A lone tyrosine sits among histidines, arginines and nonpolar side chains at this largely helical site on a bacterial site-specific integrase. The binder is a three-helix miniprotein of 63 residues. All structures and binding effects described here are computed predictions, plausible but unmeasured.

Target sequence: MRWVRLTLNQAVRDRRILSSPAQGLRLPQLRRSDMRILDAAGVDALADALPERYGSLAIVAAYTGLRWGEPAGLRVADVDMLRRRLTVHTSLIEASGQPPKLGTPKSSASERTITLPQIVIETLASHLEQHPPADGIIWTTEQGAFLRRGSFGRIWRRAVAESVGAPCRIHDLRHTHAAWLIAAGEHPKAIQTRLGHSSIQVTIDRYGHLMDGLDNQTADRLDAIAQTARGPHVAQTPPAIGL

Starting binder: MSREEREAETLQLLNELDPALPDDSDDETIFSAFYGAAAVIRRARRRGESPRRAAERFIRRLR

This is the structural model for those sequences.
């Protein structure tokens, strides 16, 4: 286990420097072995490697599972700091040859409300104190313009290379978020709703029965409820039932 | 083994599964693979079987 983990990290670092002349005509196909799941320390390292203005975006993406256009278009009005909720209602849309603009998601499942953990609340509060929003948009360039996938992607890839060397894309933080919830045993419907998946029912139907541990936890809770109602005693007299 | 230790082991095994997925996998495919792997890992624990071997068998069946 420990050797395999060290080997994977080394392979990722080695593939990150595969621009050497020895590769000749082959593009670095080995980049497809990049790690897609981070732990919390990895997310922190990535956030610290980003320009100070953008570190908070990585934290929020990992702890909410938002798609790229969703944090890029996130407005102050979409966040209820007191109730600790984020409403996903708009996303940033970039079309070739056009300025970026806010649009609505194509599917109703993508519109959703996400409960925010305290780390996200604190991160956003600190970010907004240091970087007041431009036209209500939380993350912008220093000039107040929308972040662009291409230019921000370059900033992002540099930060990844200098920190964890694992995820290639912001979207991989969404996969990280899913893995965290699944490993924690979160209810699959809650995971689906939080991630805004429109067609995940087939997956739940296929594998849900194999999550027997969740079923056993339910049975244990029901036994605890029954124990409270009947109370403990040394002997239990069977009820006299008139049949 | 504590609940936190079981969760960390599951995450470690899911991380080893991720490189085995095709590069062009969409969100639903990745979620399905993660969810299925977590399910067989939990079943292996209940049965006293190796979670790692269960995850490896699951990966082979995806291909």
């Amino acid at each position: 286990m420990r050797w395999v983990r060290l080997t994977l990290n080394q392979a990722v670092r080695d593939r990150r420097i595969l621009s050497s002349p020895a590769q000749g005509l082959r593009l670095p196909q080995l980049r497809r072995s990049d790690m897609r799941i981070l732990d919390a320390a990895g997310v922190d390292a990535l956030a610290d490697a980003l320009p100070e203005r953008y570190g908070s975006l990585a934290i929020v993406a990992a702890y909410t599972g938002l798609r790229w256009g969703e944090p890029a278009g996130l407005r102050v009005a979409d966040v209820d700091m007191l109730r600790r909720r984020l409403t996903v209602h708009t996303s940033l849309i970039e079309a070739s040859g056009q300025p970026p603009k806010l649009g609505t998601p194509k599917s109703s499942a993508s519109e959703r409300t996400i409960t925010l953990p305290q780390i996200v609340i604190e991160t956003l509060a600190s970010h907004l104190e240091q970087h007041p929003p431009a036209d209500g948009i939380i993350w912008t360039t220093e000039q107040g313009a929308f972040l662009r996938r291409g230019s921000f992607g370059r900033i992002w890839r540099r930060a990844v290379a200098e920190s964890v060397g694992a995820p290639c894309r912001i979207h991989d933080l969404r996969h990280t978020h899913a893995a965290w919830l699944i490993a924690a045993g979160e209810h699959p419907k809650a995971i689906q709703t939080r991630l805004g998946h429109s067609s995940i029912q087939v997956t739940i139907d296929r594998y849900g029965h194999l999550m027997d541990g969740l079923d056993n936890q339910t049975a244990d809770r029901l036994d605890a409820i029954a124990q409270t109602a009947r109370g403990p005693h040394v002997a239990q007299t069977p009820p006299a039932i008139g049949l | 083994m504590s609940r936190e230790e079981r969760e960390a082991e599951t995450l470690q095994l899911l991380n080893e599964l991720d490189p085995a997925l095709p590069d062009d996998s969409d969100d639903e495919t990745i979620f399905s693979a993660f969810y299925g792997a977590a399910a067989v890992i939990r079943r292996a624990r209940r049965r006293g079987e190796s979670p790692r071997r269960a995850a490896e068998r699951f990966i082979r069946r995806l291909r």

Initially, binder helix 1 lies across the target's A179, W180 and A183 and reaches its loop at M35 to I37. Helix 2 supplies D27 and the aromatic residues F31, F34 and Y35. Each variant is compared with the current lead, at first the starting design.

The first variant, E7L, replaces a helix 1 glutamate resting on the target's A184. It ranks worse. The leucine touches both A183 and A184, and the pose shifts, moving binder F31 from the target's I182, I191 and I200 toward R174, H175 and A178. These contacts do not explain the loss.

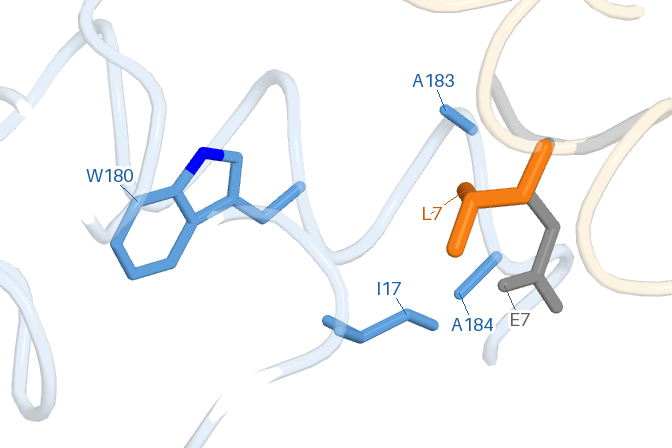
E7L near target W180, A183 and A184, with the old side chain gray, the new one orange and target residues blue. In every panel, a dashed line is a polar contact in that particular model; the text goes by what most predictions agree on, which may be fewer bonds.

D18E lengthens a helix 1 aspartate that forms a salt bridge with the target's R36. The calculation favors it, and it becomes the current lead. Glutamate keeps the bridge, perhaps with a more comfortable reach, despite approaching the target's acidic D172. Binder F31 moves as it does with E7L, so that movement alone cannot explain the gain.

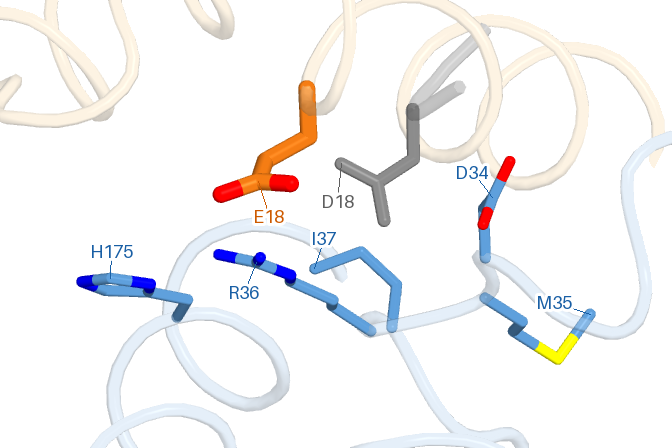
D18E beside target M35, R36 and I37.

E18D/R42M shortens the acid that pairs with target R36 and replaces a helix 2 arginine lying against target M211. This variant comes out behind in the prediction. The aspartate only grazes R36, while the methionine meets M211 and D212. Losing the salt bridge may be responsible, but the methionine's effect is not isolated.

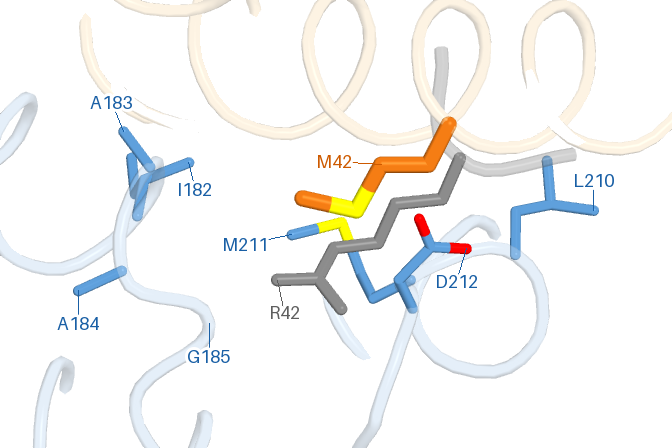
R42M near target L210, M211 and D212.

T29E changes a helix 2 threonine with no persistent target contact. It is predicted to impair binding. The glutamate finds no partner either, and although the pose shifts, no direct interaction accounts for the result.

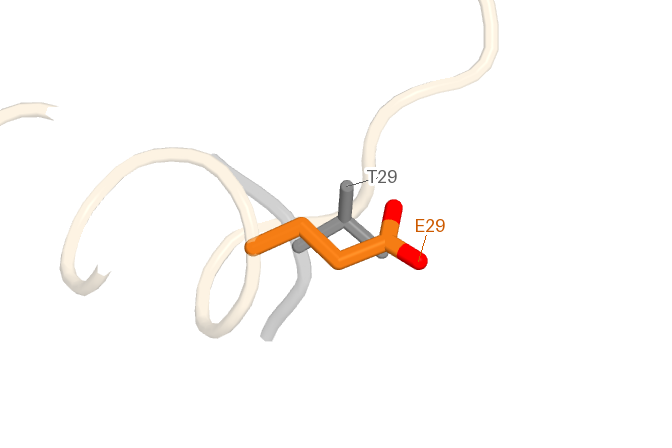
T29E, with no target residue close enough to be drawn.

R42I/R46K alters two helix 2 arginines, the first touching target M211 and the second hydrogen-bonding to the backbone of target L210. The pair ranks far worse, and the complex has no reliable pose. Isoleucine is short and branched, and lysine offers fewer hydrogen-bond donors than arginine, so either could undermine this end of the interface.

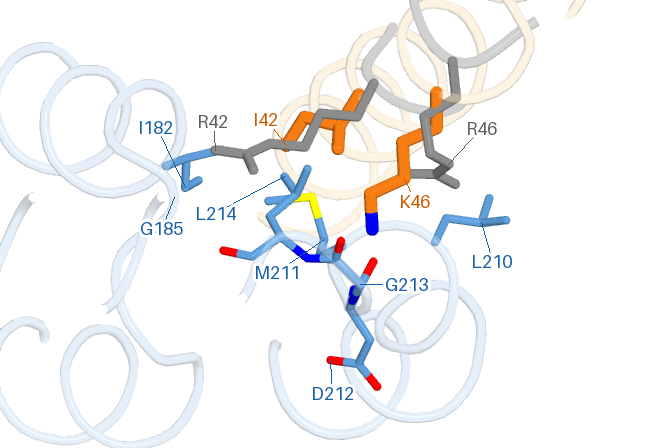
R42I/R46K overlaid on the lead's pose, near target L210, M211 and D212.

In P19L/F31L/Y35Q, the original proline brushes the target's R31 and D34. Binder F31 lies against target R174, H175, A178, L195 and H197, and binder Y35 fills a patch including target I182, I191 and Y207. The calculation strongly disfavors the variant. Binder L19 reaches target D34 and R36, but L31 retains only L195 and H197, and Q35 turns to hydrogen bonds with Q192 and the P188 backbone. These gains probably cannot replace the surface buried by two aromatic rings.

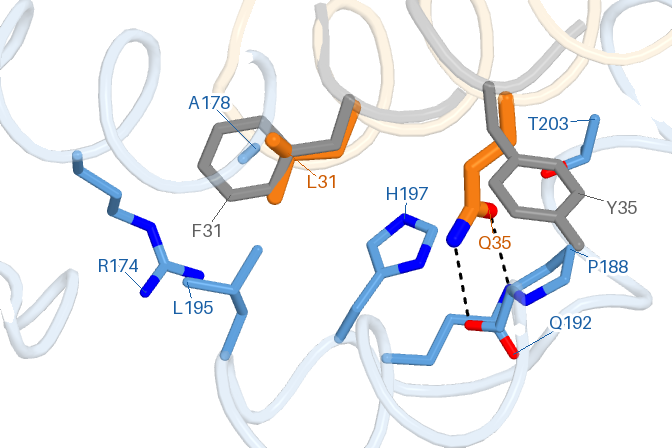
F31L and Y35Q among target R174, P188, Q192, L195 and H197.

A38P/R46M changes a helix 2 alanine in light contact with target I182 and M211, along with the arginine bonded to the target's L210 backbone. It comes out far behind, with no dependable placement predicted. Proline tends to break a helix and methionine cannot supply that hydrogen bond, so either may contribute.

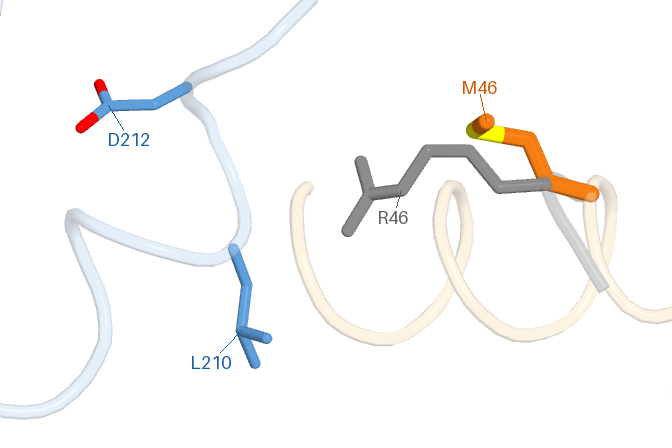
R46M overlaid on the lead's pose, beside target L210 and D212.

R43E reverses the charge of a helix 2 residue that leans on target L210. The variant ranks worse. The glutamate merely skims target G213 in a shifted pose. Losing the L210 contact may matter more than the charge itself.

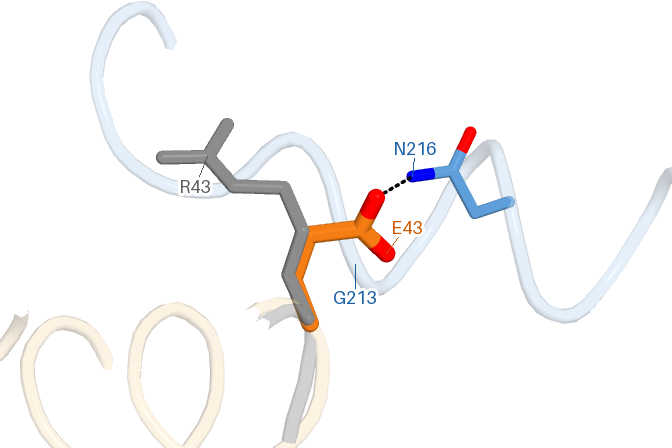
R43E near target G213 and N216.

L11Y/E28N/F58V spans all three helices. Binder L11 sits on target A179, W180 and A183, E28 touches H197 and hydrogen-bonds to S199, and F58 meets Y207. Predicted binding is greatly impaired, and no pose is trustworthy. Tyrosine may be too bulky against the target helix and valine too short to reach Y207, though no change is tested alone.

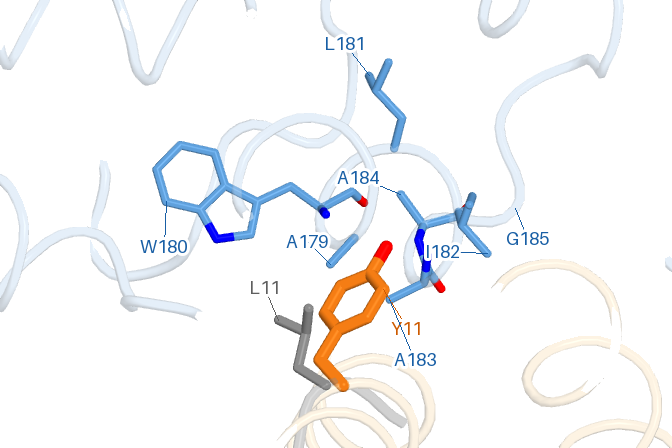
L11Y overlaid on the lead's pose, against target A179, W180 and A183.

R6Y/D27N replaces a helix 1 arginine lacking a stable partner and an aspartate that hydrogen-bonds to target H171 and H175 and pairs with R174. It is heavily disfavored by the calculation. The tyrosine makes no lasting contact, and the asparagine has only glancing ones as the binder shifts. Removing the charge that suits this basic cluster is the likelier cause.

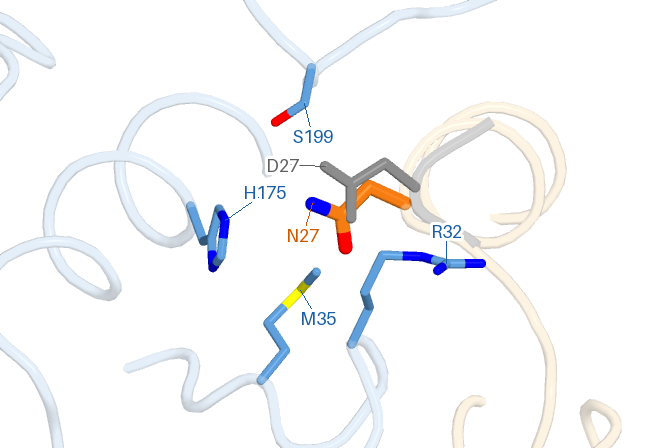
D27N near target M35, H175 and S199.

V40W/F58V enlarges a helix 2 valine at the edge of target L210 and shrinks the helix 3 phenylalanine on target Y207. This combination ranks far worse. The tryptophan lies on L210 and bonds to its backbone, but binder V58 loses touch with the target. Both variants containing F58V fare badly, suggesting that the ring matters, although crowding by tryptophan is also possible.

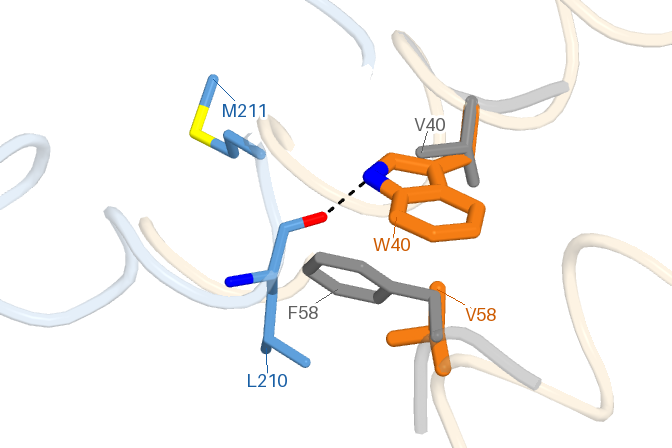
V40W/F58V with target L210 and M211.

L14N changes a helix 1 leucine seated on target A179. The prediction puts it far behind and yields no convincing pose. An alanine side chain offers no hydrogen bonds, so the polar amide would probably lose water without compensation, and the binder's own packing may also suffer.

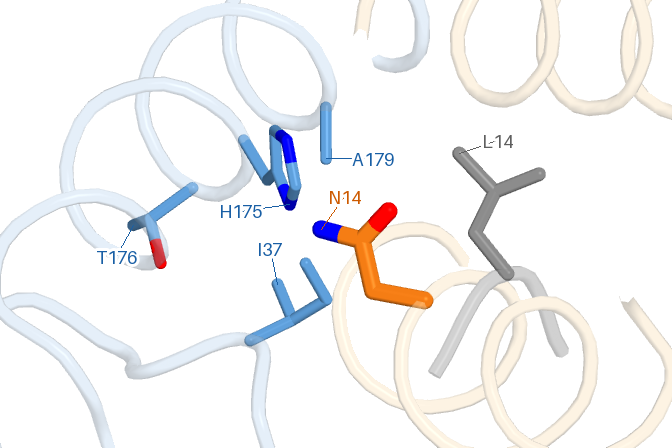
L14N overlaid on the lead's pose, near target I37, H175 and A179.

E18A/R43E/R63Q replaces the glutamate between target R36 and D172, the arginine on target L210, and a terminal arginine with no regular contact. It is predicted to improve binding, and all three changes pass into the current lead. Binder A18 settles on target M35, E43 now keeps the L210 contact, and Q63 remains free. Binder P19 and D23 also gain hydrogen bonds to the backbone of target S33. Since R43E alone ranks worse, the gain plausibly comes from the small alanine letting these segments approach, though that change is not isolated.

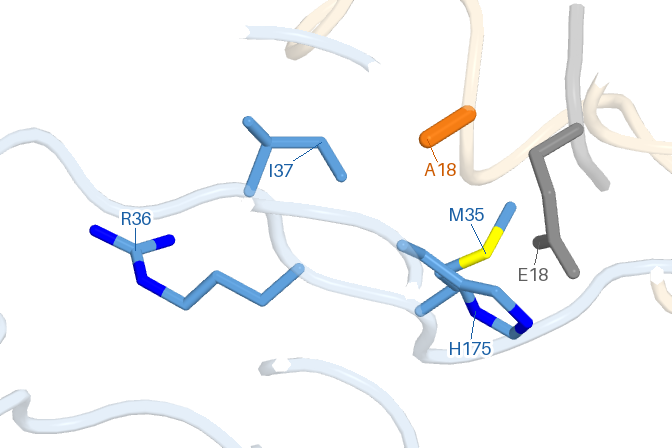
E18A beside target M35, R36 and I37.

P19Q/I30V changes the proline whose backbone bonds to target S33 and a helix 2 isoleucine touching target M35 and H175. The variant ranks better and is carried forward as the current lead. Both positions keep their contacts, while binder A18 adds target I37, L21 makes a backbone bond to S33, and D23 moves its backbone partner from S33 to D34. A freer main chain or a smaller side chain may allow a closer fit to this loop.

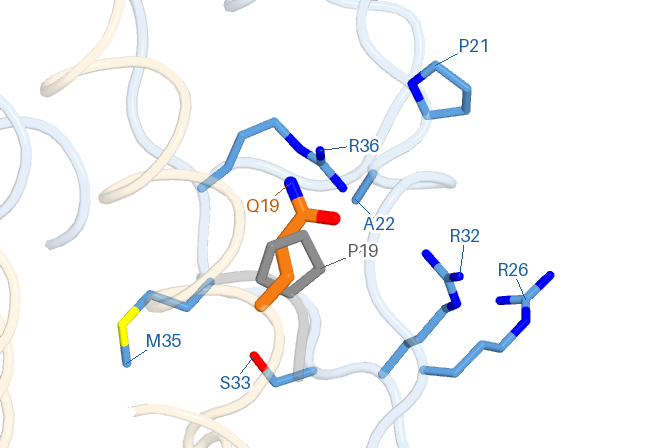
P19Q near target R32, S33 and M35.

A18E/E28D/R52T alters the alanine on target M35 and I37, a glutamate hydrogen-bonded to target H197, and a helix 3 arginine that makes no steady contact. The calculation disfavors it by a wide margin. Binder E18 approaches target D172 without regaining the R36 bridge, D28 switches to S198, T52 stays unengaged, and the hydrogen bonds to S33 disappear. Glutamate helps in the earlier pose but probably disrupts this closer arrangement, although the other changes may contribute.

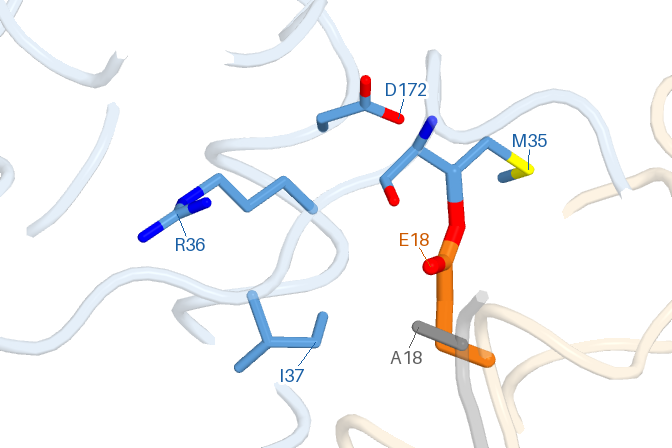
A18E among target M35, R36, I37 and D172.

R3L/E28P replaces a helix 1 arginine that grazes target G242 and the glutamate bonded to target H197. It ranks about the same, and the current lead is retained. The leucine has no steady partner and the proline only brushes H197. That hydrogen bond seems dispensable, and proline is often tolerated near the start of a helix.

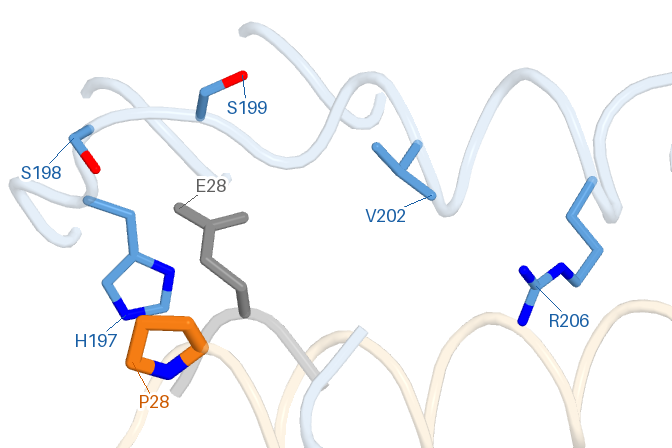
E28P near target H197, S198 and S199.

The best design is the lead established by P19Q/I30V. It carries D18A/P19Q/I30V/R43E/R63Q relative to the start, ranks far better, and has a confidently predicted interface.

Final binder: MSREEREAETLQLLNELAQALPDDSDDETVFSAFYGAAAVIREARRRGESPRRAAERFIRRLQ

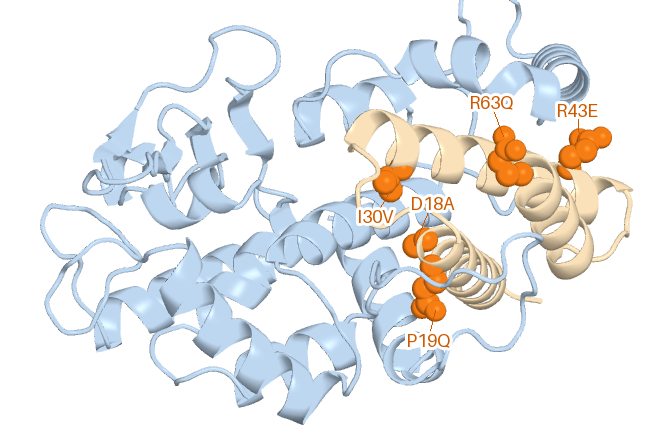
The final complex, with the target pale blue, the binder pale orange and the side chains that differ from the start as orange spheres.

For this target, the predictions favor nonpolar side chains at binder positions 11 and 14, against the target's A179 and W180, and an acid at 27, facing H171, R174 and H175. They favor aromatic rings at binder 31, 34 and 35, covering the target surface from H175 through I182 to T203, and at 58, near Y207 and L210. A small residue at binder 18 accompanies the best modelled fit to target M35 and I37, with backbone hydrogen bonds from binder 19 and 21 to target S33. Arginines at binder 42 and 46 appear worth keeping, while 28 seems tolerant.

Most of these preferences rest on combined changes, and position 34 on its contacts alone. The clearest thing to avoid is a polar amide at binder 14. The predictions also caution against neutralizing 27, shrinking the aromatic residues, placing proline in the middle of helix 2, or bringing an acid near target D172 without a compensating salt bridge.